# Editing a nanobody against a molybdopterin synthase sulfur carrier subunit

The target is the molybdopterin synthase sulfur carrier subunit from Planctomycetota.

Target sequence: MALLQFHVRLFARARDLAQTDTVCVPVDRAASDGTVTIGELKAALAEQVPALAPLMRNLLFAVGTDYADDSAAVRPTDEIACFPPVSGG

Starting nanobody, with residues numbered sequentially: QVQLVESGGGVVQTGDSLMLSCTVSGHTSSNNMYGWFRQTPRKQREFVAAINVLYDMEIYGNSVKGRFTVSRDNAKNMVYLRMNSLKPEDTAVYFCAVDLVFRPFQRDAEKYDYWGQGTQVTVSS

A model of the two together, with the target as the first chain:
Amino acid sequence: MALLQFHVRLFARARDLAQTDTVCVPVDRAASDGTVTIGELKAALAEQVPALAPLMRNLLFAVGTDYADDSAAVRPTDEIACFPPVSGG
Amino acid sequence: QVQLVESGGGVVQTGDSLMLSCTVSGHTSSNNMYGWFRQTPRKQREFVAAINVLYDMEIYGNSVKGRFTVSRDNAKNMVYLRMNSLKPEDTAVYFCAVDLVFRPFQRDAEKYDYWGQGTQVTVSS
């Protein structure tokens, strides 16, 4: 059994609710091709940090500099950010 | 358009501290990313640090982490780079830049929209 470990950086309200700026999120590697989706990571993060669960549908994720939807693939070596949406000017 | 003007560069000794300032004027929004880059004659611009105030995001290049601090004063439209424990390899022209579109972890100089003219920092051994 191999658990993949993801480090998710939290910003703004997400950081405040989690009371930490980084969460180490284990995900059991279930996909046959070795990929984990942002959707799977979101589910694992919500279990790890229940305070985020009510907001999770509204949180944005980025992999590196690219915003990612739930179907996007992510690897443990990627930089991952989680933050609320912003009303621009 | 946006104008950026760096100041505070100079010649210092190894181990000294120096603070660079960047005056920002023109049209900006709360969701801008402000970056510091540096360049020596033979290299591409190297990412030093960046800040987004709305998300309280600070990111640093590996060579400066723990020694440099980026900050912003929104009321004065100023961006700062505090440089501690300076080394000769920190010698460079330092540039302030702004990316008008927030993207997390943005270290790519080509994505920054407006640039200052640069200020020279020289660290003697």

All structures and binding effects here are computed predictions, and none has been measured in an experiment.

## 1. What does L54F+F102H do to the starting design?

L54F+F102H is predicted to weaken binding. Originally, the binder's Leu54 in CDR2 rests against target Val86, while Phe102 in CDR3 packs on target Phe83 and hydrogen-bonds through its backbone to target Tyr67. The candidate has no reliable pose; a bulkier residue at 54 or a more polar ring at 102 could be responsible. The starting design remains the template, the best so far on which edits are made.

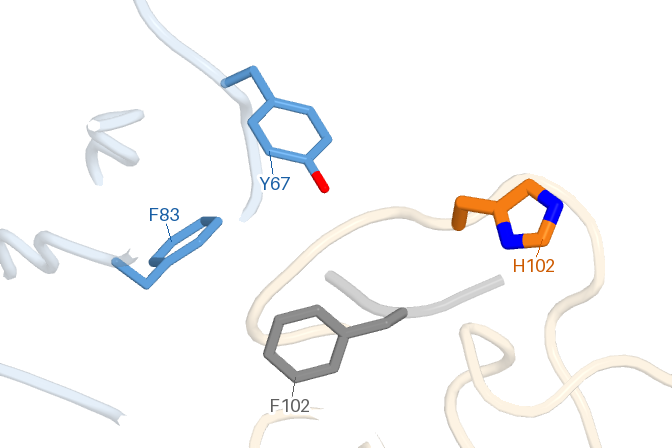
F102H near target Tyr67 and Phe83, with the old side chain gray, the new one orange and target residues blue. Throughout, dashed lines are the polar contacts of just the one model drawn; the description keeps to bonds found in a majority of the models.

## 2. How does V53W+D99A fare?

V53W+D99A ranks better and becomes the template. Neither position 53 in CDR2 nor 99 in CDR3 touches the target steadily, before or after, so contacts do not explain the predicted gain. An indirect effect on loop shape is possible.

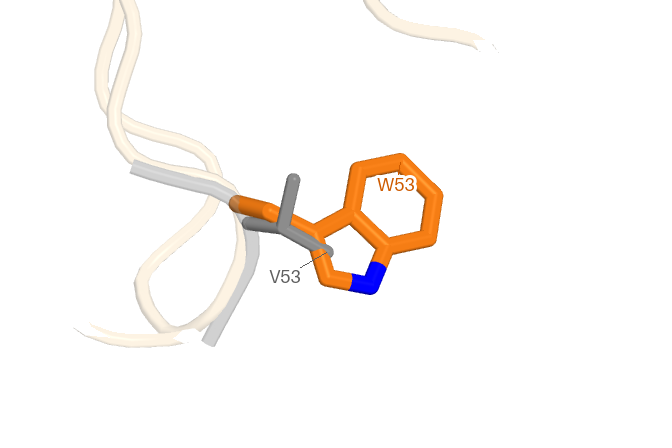
V53W, with no target residue close enough to be drawn.

## 3. What happens with M57Y+E58T?

M57Y+E58T brings a large predicted loss and is dropped. In the template's CDR2, Met57 packs on target Phe11, and the backbone of Glu58 hydrogen-bonds to target Arg9. The edits add a rigid ring and remove a negative charge, but without a dependable pose the cause is unclear.

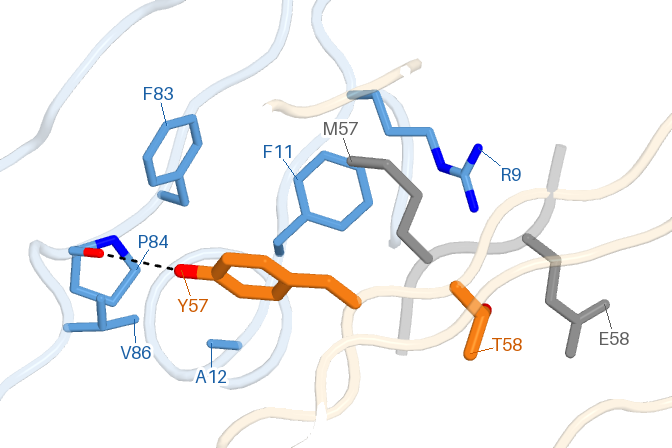
M57Y+E58T with target Arg9, Phe11, Ala12 and Phe83.

## 4. Where does Y55E+F105Y rank?

Y55E+F105Y ranks far worse, leaving the template unchanged. Binder Tyr55 covers target Phe11, Ala12, Phe83, Pro84 and Val86, and hydrogen-bonds to the Pro84 backbone. Binder Phe105 lies against target Arg9, Gly64, Glu79, Ile80 and Ala81. The candidate's placement is uncertain, but a charge on the first, nonpolar patch could be costly, as could a buried hydroxyl on the second.

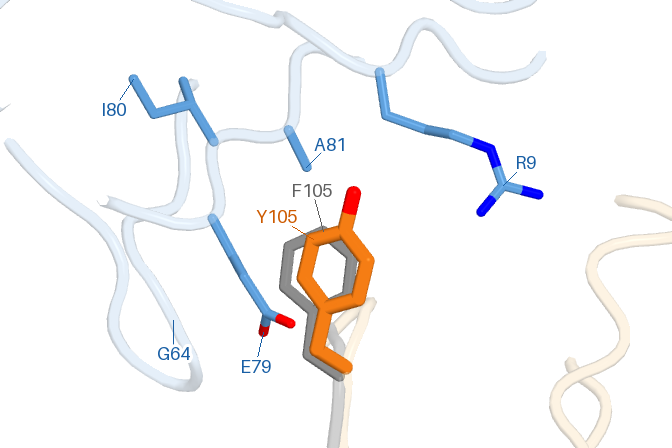
F105Y beside target Arg9, Gly64, Glu79, Ile80 and Ala81.

## 5. What is the effect of F102L+P104L?

With F102L+P104L, predicted affinity is much lower, and the template stays. Binder Phe102 only grazes target Tyr67 in this template, whereas Pro104 sits on target Ala62, Ala81 and Phe83. No convincing complex emerges. Leucine keeps both positions hydrophobic, so shape or proline's restraint of the loop may matter.

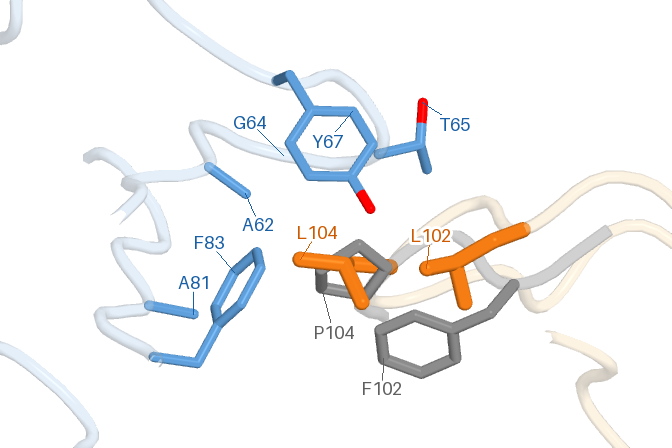
F102L+P104L near target Ala62, Tyr67, Ala81 and Phe83.

## 6. How does P104H+F105Y compare?

P104H+F105Y is far inferior by the score and is not kept. Binder Pro104 and Phe105 normally share target Ala81, within a patch running from Phe83 to Gly64. Both replacements are larger and more polar, which may suit this close packing poorly, though the modelled pose is too uncertain to tell.

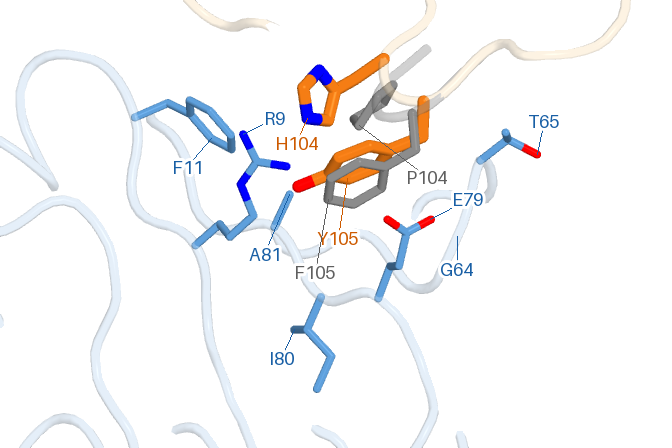
P104H+F105Y laid onto the template's pose, near target Arg9, Phe11, Gly64 and Ala81.

## 7. What comes of L54I+M57Y?

L54I+M57Y is predicted to strengthen binding greatly and becomes the template. Binder Ile54 gives up leucine's contact with target Val86, while Tyr57 keeps methionine's contact with target Phe11 and also reaches Arg9. Elsewhere, binder Phe102 gains packing on target Phe11 and Gln106 on target Thr65, though Tyr55 stops packing on Pro84.

A tyrosine ring can lie against both an aromatic ring and an arginine, which may help here. Yet M57Y was also in candidate 3, so its value seems to depend on its neighbors, and it cannot take sole credit.

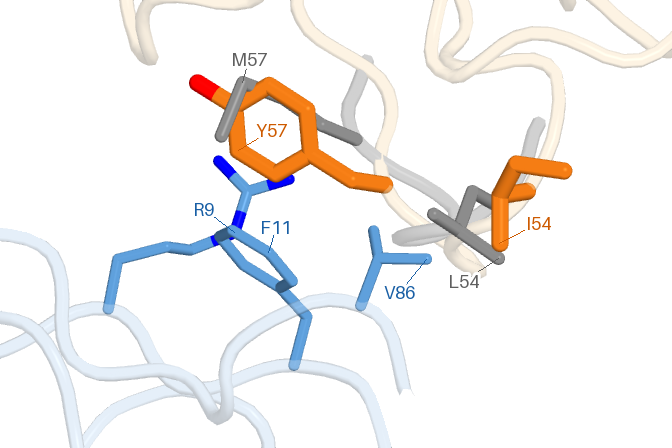
L54I+M57Y with target Arg9, Phe11 and Val86.

## 8. What does D56S+E58W change?

D56S+E58W ranks far worse and is set aside. The template's Asp56 forms a salt bridge with target Arg15, and Glu58 makes the backbone bond to target Arg9. The candidate finds no trustworthy pose. Serine cannot form that salt bridge, and removing both acids may reduce attraction to this arginine-bearing edge.

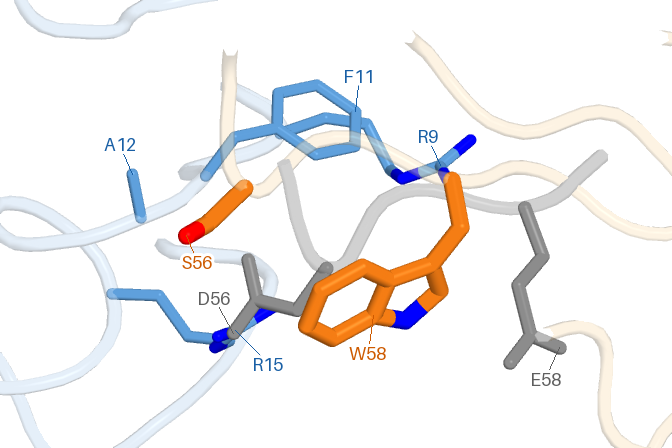
D56S+E58W near target Arg9, Phe11, Ala12 and Arg15.

## 9. How does Y55M+R107K turn out?

Y55M+R107K is predicted to weaken binding sharply, so the template stands. Binder Met55 still packs on target Ala12, Phe83 and Val86, but lacks tyrosine's contact with Phe11 and its hydrogen bonds to the Pro84 and Val86 backbone. Binder Lys107 loses arginine's salt bridge with target Glu79, despite keeping the charge.

The rest shifts too. Binder Glu58 takes over the salt bridge to target Arg15 from Asp56, whose backbone now bonds to that of target Ala12. Binder Tyr57 leaves target Arg9, and Phe102 leaves target Phe11. The new contacts apparently fail to make up for those lost.

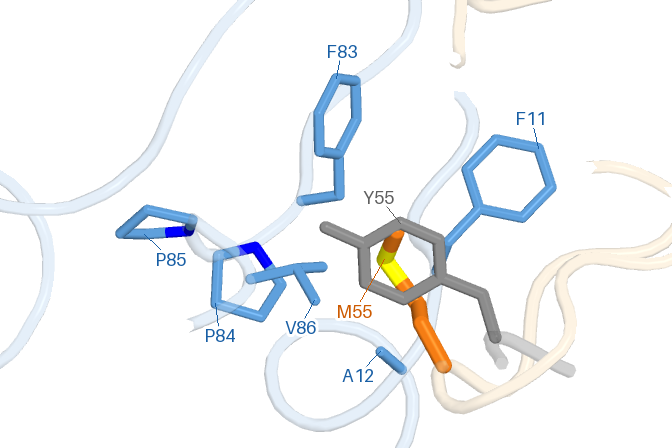
Y55M among target Phe11, Ala12, Phe83, Pro84 and Val86.

## 10. What follows from F102W+R103Q?

A large predicted loss follows F102W+R103Q, and neither edit is retained. Binder Phe102 now packs on target Phe11 and Phe83, with its backbone bonded to Tyr67. Binder Arg103 lies on target Thr65 and hydrogen-bonds to its backbone. Tryptophan may be too wide or glutamine too short, but there is no reliable pose to check.

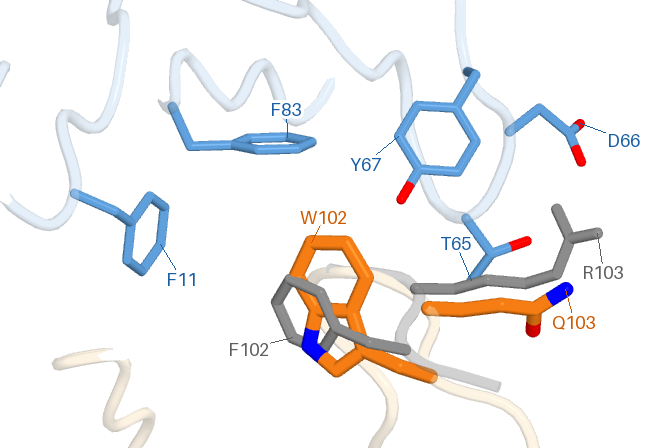
F102W+R103Q beside target Phe11, Thr65, Tyr67 and Phe83.

## 11. Where does Y55Q+Y57A land?

Y55Q+Y57A is far inferior by the score, and the template holds. Tyrosine's packing and hydrogen bonds at binder position 55 give way to glancing contacts with target Phe11, Ala12, Arg15, Phe83 and Pro84. Binder Ala57 still touches target Phe11 but no longer Arg9, and Pro104 gains contact with Phe11. Removing both rings probably leaves this surface poorly covered.

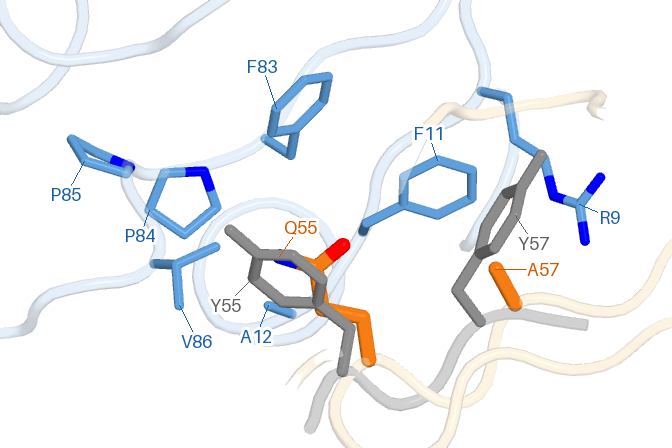
Y55Q+Y57A with target Arg9, Phe11, Phe83 and Val86.

## 12. What does F102L+F105N do?

Predicted affinity is far lower for F102L+F105N, which is discarded. It removes the binder's ring against target Phe11 and Phe83, and the one against Gly64, Glu79, Ile80 and Ala81. The candidate cannot be placed with confidence. Plausibly, neither leucine nor the small, polar asparagine replaces a broad, flat packing face.

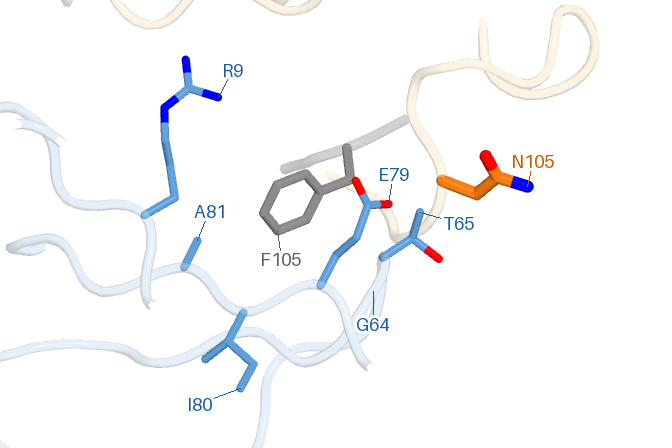
F105N laid onto the template's pose, near target Gly64, Glu79, Ile80 and Ala81.

## 13. How does D56W+F102K perform?

D56W+F102K ranks far worse and is not carried forward. Tryptophan removes the acid that pairs with target Arg15, while lysine puts a charge where the binder met target Phe11 and Phe83. Either mismatch could explain why no dependable pose appears.

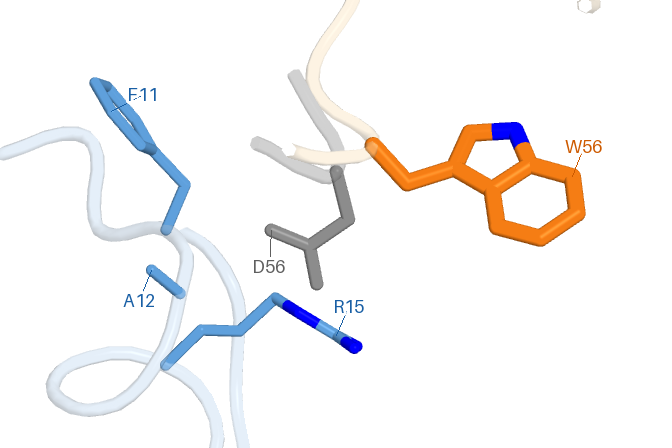
D56W laid onto the template's pose, beside target Phe11, Ala12 and Arg15.

## 14. What is the result of Y55F+P104F?

Y55F+P104F gives a steep predicted loss, so the template is unchanged. Phenylalanine at binder position 55 lacks the hydroxyl available for bonding to the target backbone at Pro84 and Val86. At 104, it puts a large ring where proline fitted against target Ala62, Ala81 and Phe83. With the pose unresolved, lost hydrogen bonds and crowding are both possible causes.

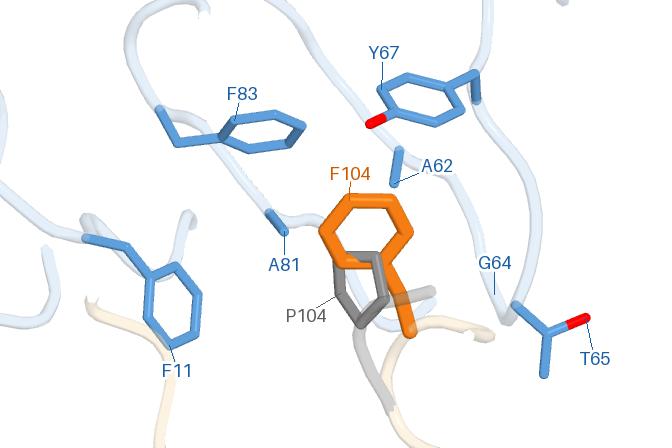
P104F near target Phe11, Ala62, Ala81 and Phe83.

## 15. What happens with E58T+I59L?

E58T+I59L is superior by the score and becomes the template. Binder Thr58 preserves the backbone bond to target Arg9, while Leu59 loses isoleucine's faint contact with that residue. These contacts do not explain the predicted gain. E58T and M57Y now coexist, so the loss in candidate 3 evidently depended on the surrounding sequence.

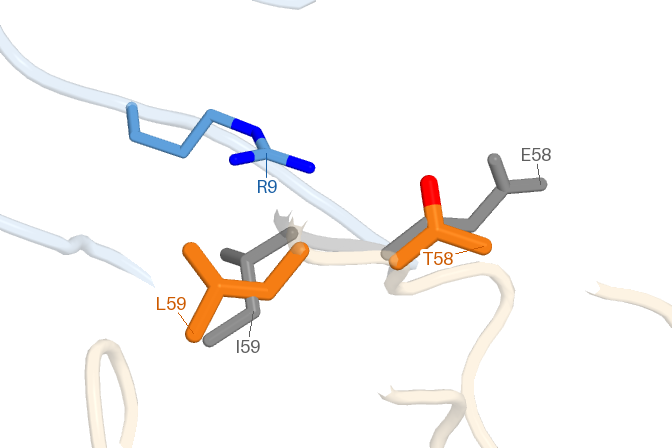
E58T+I59L beside target Arg9.

## 16. How does D56Q+Y57K compare?

D56Q+Y57K is predicted to weaken binding greatly and is dropped. The template's Asp56 pairs with target Arg15 and hydrogen-bonds to the Ala12 backbone, although it lies near the like-charged target Asp16. Glutamine would ease that repulsion but forfeit the salt bridge. Lysine replaces the ring on target Arg9 and Phe11 with a charge that may repel Arg9. No reliable pose confirms either effect.

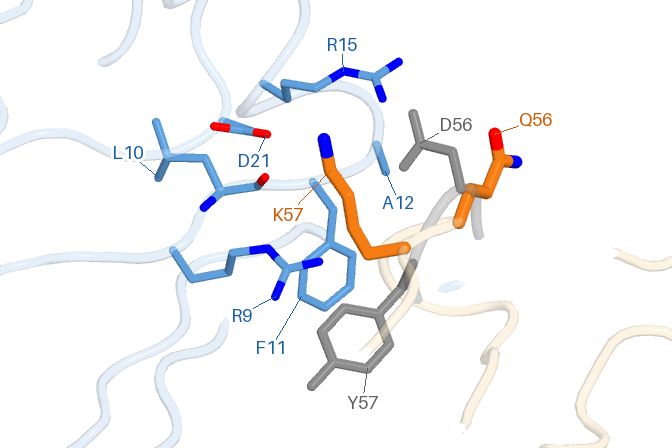
D56Q+Y57K laid onto the template's pose, near target Arg9, Phe11, Ala12 and Arg15.

## 17. What comes of D56S+R107K?

Predicted affinity falls far below the template's with D56S+R107K, and it is not kept. The edits affect the binder's salt bridges to target Arg15 and Glu79, and the candidate has no settled placement. Serine carries no charge, and lysine did not hold Glu79 in candidate 9, so both links may be lost.

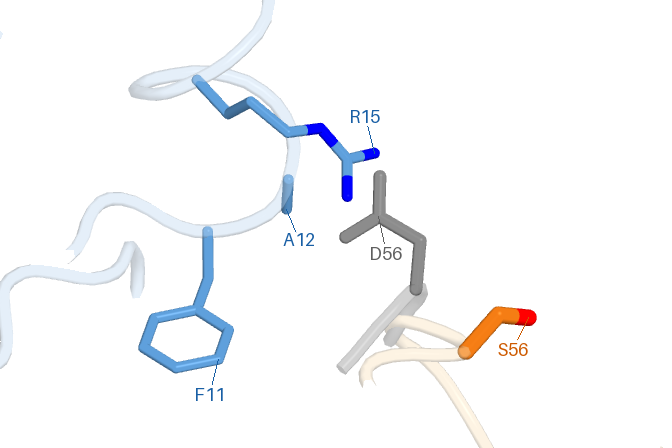
D56S beside target Phe11, Ala12 and Arg15.

## 18. Where does Y55D+R103K rank?

Y55D+R103K ranks far worse, and the template remains. Aspartate brings a short, charged side chain to the nonpolar patch around target Phe11, Phe83 and Val86. Lysine keeps the charge at binder position 103 but lacks arginine's flat hydrogen-bonding group for target Thr65. Either could matter, as the pose is uncertain.

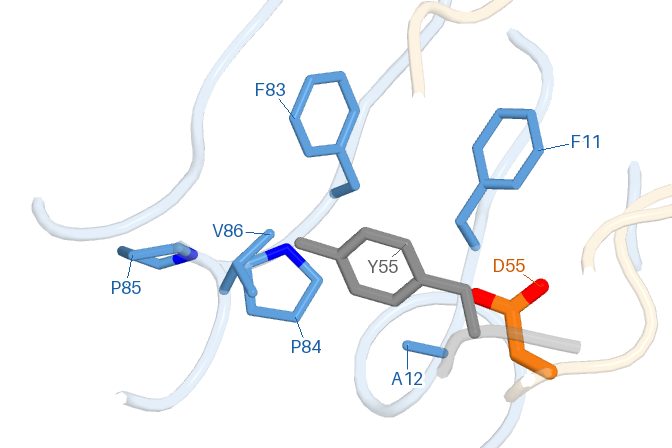
Y55D among target Phe11, Ala12, Phe83, Pro84 and Val86.

## 19. What is the effect of F102W+F105I?

F102W+F105I produces a large predicted loss and is set aside. It enlarges the binder's ring against target Phe11 and Phe83, and swaps the ring spanning target Arg9, Gly64 and Glu79 to Ala81 for a branched chain. No credible pose results, suggesting that hydrophobicity alone is not enough.

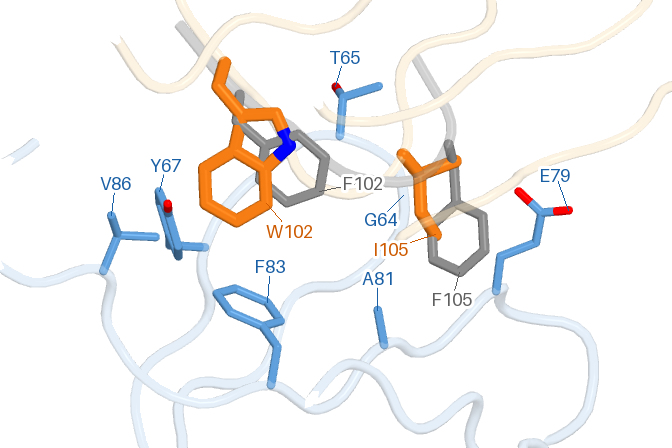
F102W+F105I near target Gly64, Tyr67, Glu79, Ala81 and Phe83.

## Which design ranks highest, and what does this target want?

Candidate 15 is the best overall, carrying V53W+L54I+M57Y+E58T+I59L+D99A. It ranks far better than the start, and its interface is predicted with confidence.

Final sequence: QVQLVESGGGVVQTGDSLMLSCTVSGHTSSNNMYGWFRQTPRKQREFVAAINWIYDYTLYGNSVKGRFTVSRDNAKNMVYLRMNSLKPEDTAVYFCAVALVFRPFQRDAEKYDYWGQGTQVTVSS

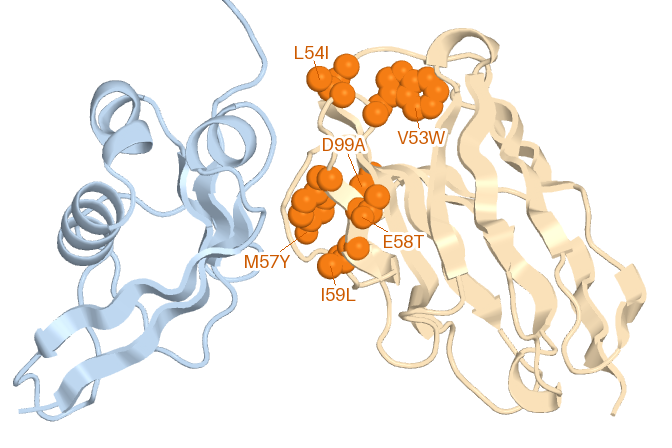
The final complex, with the target pale blue, the binder pale orange and side chains that differ from the start as orange spheres.

The predictions favor aromatic cover around target Phe11 and Phe83. Binder Tyr55 combines that packing with hydrogen bonds to the target backbone, Phe102 contacts both target rings, and Tyr57 spans Phe11 and Arg9. Beside them, the predictions favor compact Pro104 over target Ala62 and Ala81, and flat Phe105 across Gly64 and Glu79 to Ala81.

Around this core, they favor an acid at binder position 56 for target Arg15, and arginines at 103 and 107 for target Thr65 and Glu79. Position 58 bonds through its backbone and can accommodate glutamate or threonine.

The changes to avoid appear to be charges on the nonpolar patch, extra bulk at 104, loss of the salt bridges, and even similar-looking replacements for Tyr55, Phe102 or Phe105. Because every candidate pairs edits, these preferences are inferred from patterns. The predicted gains all come from editing around these anchors while leaving them in place.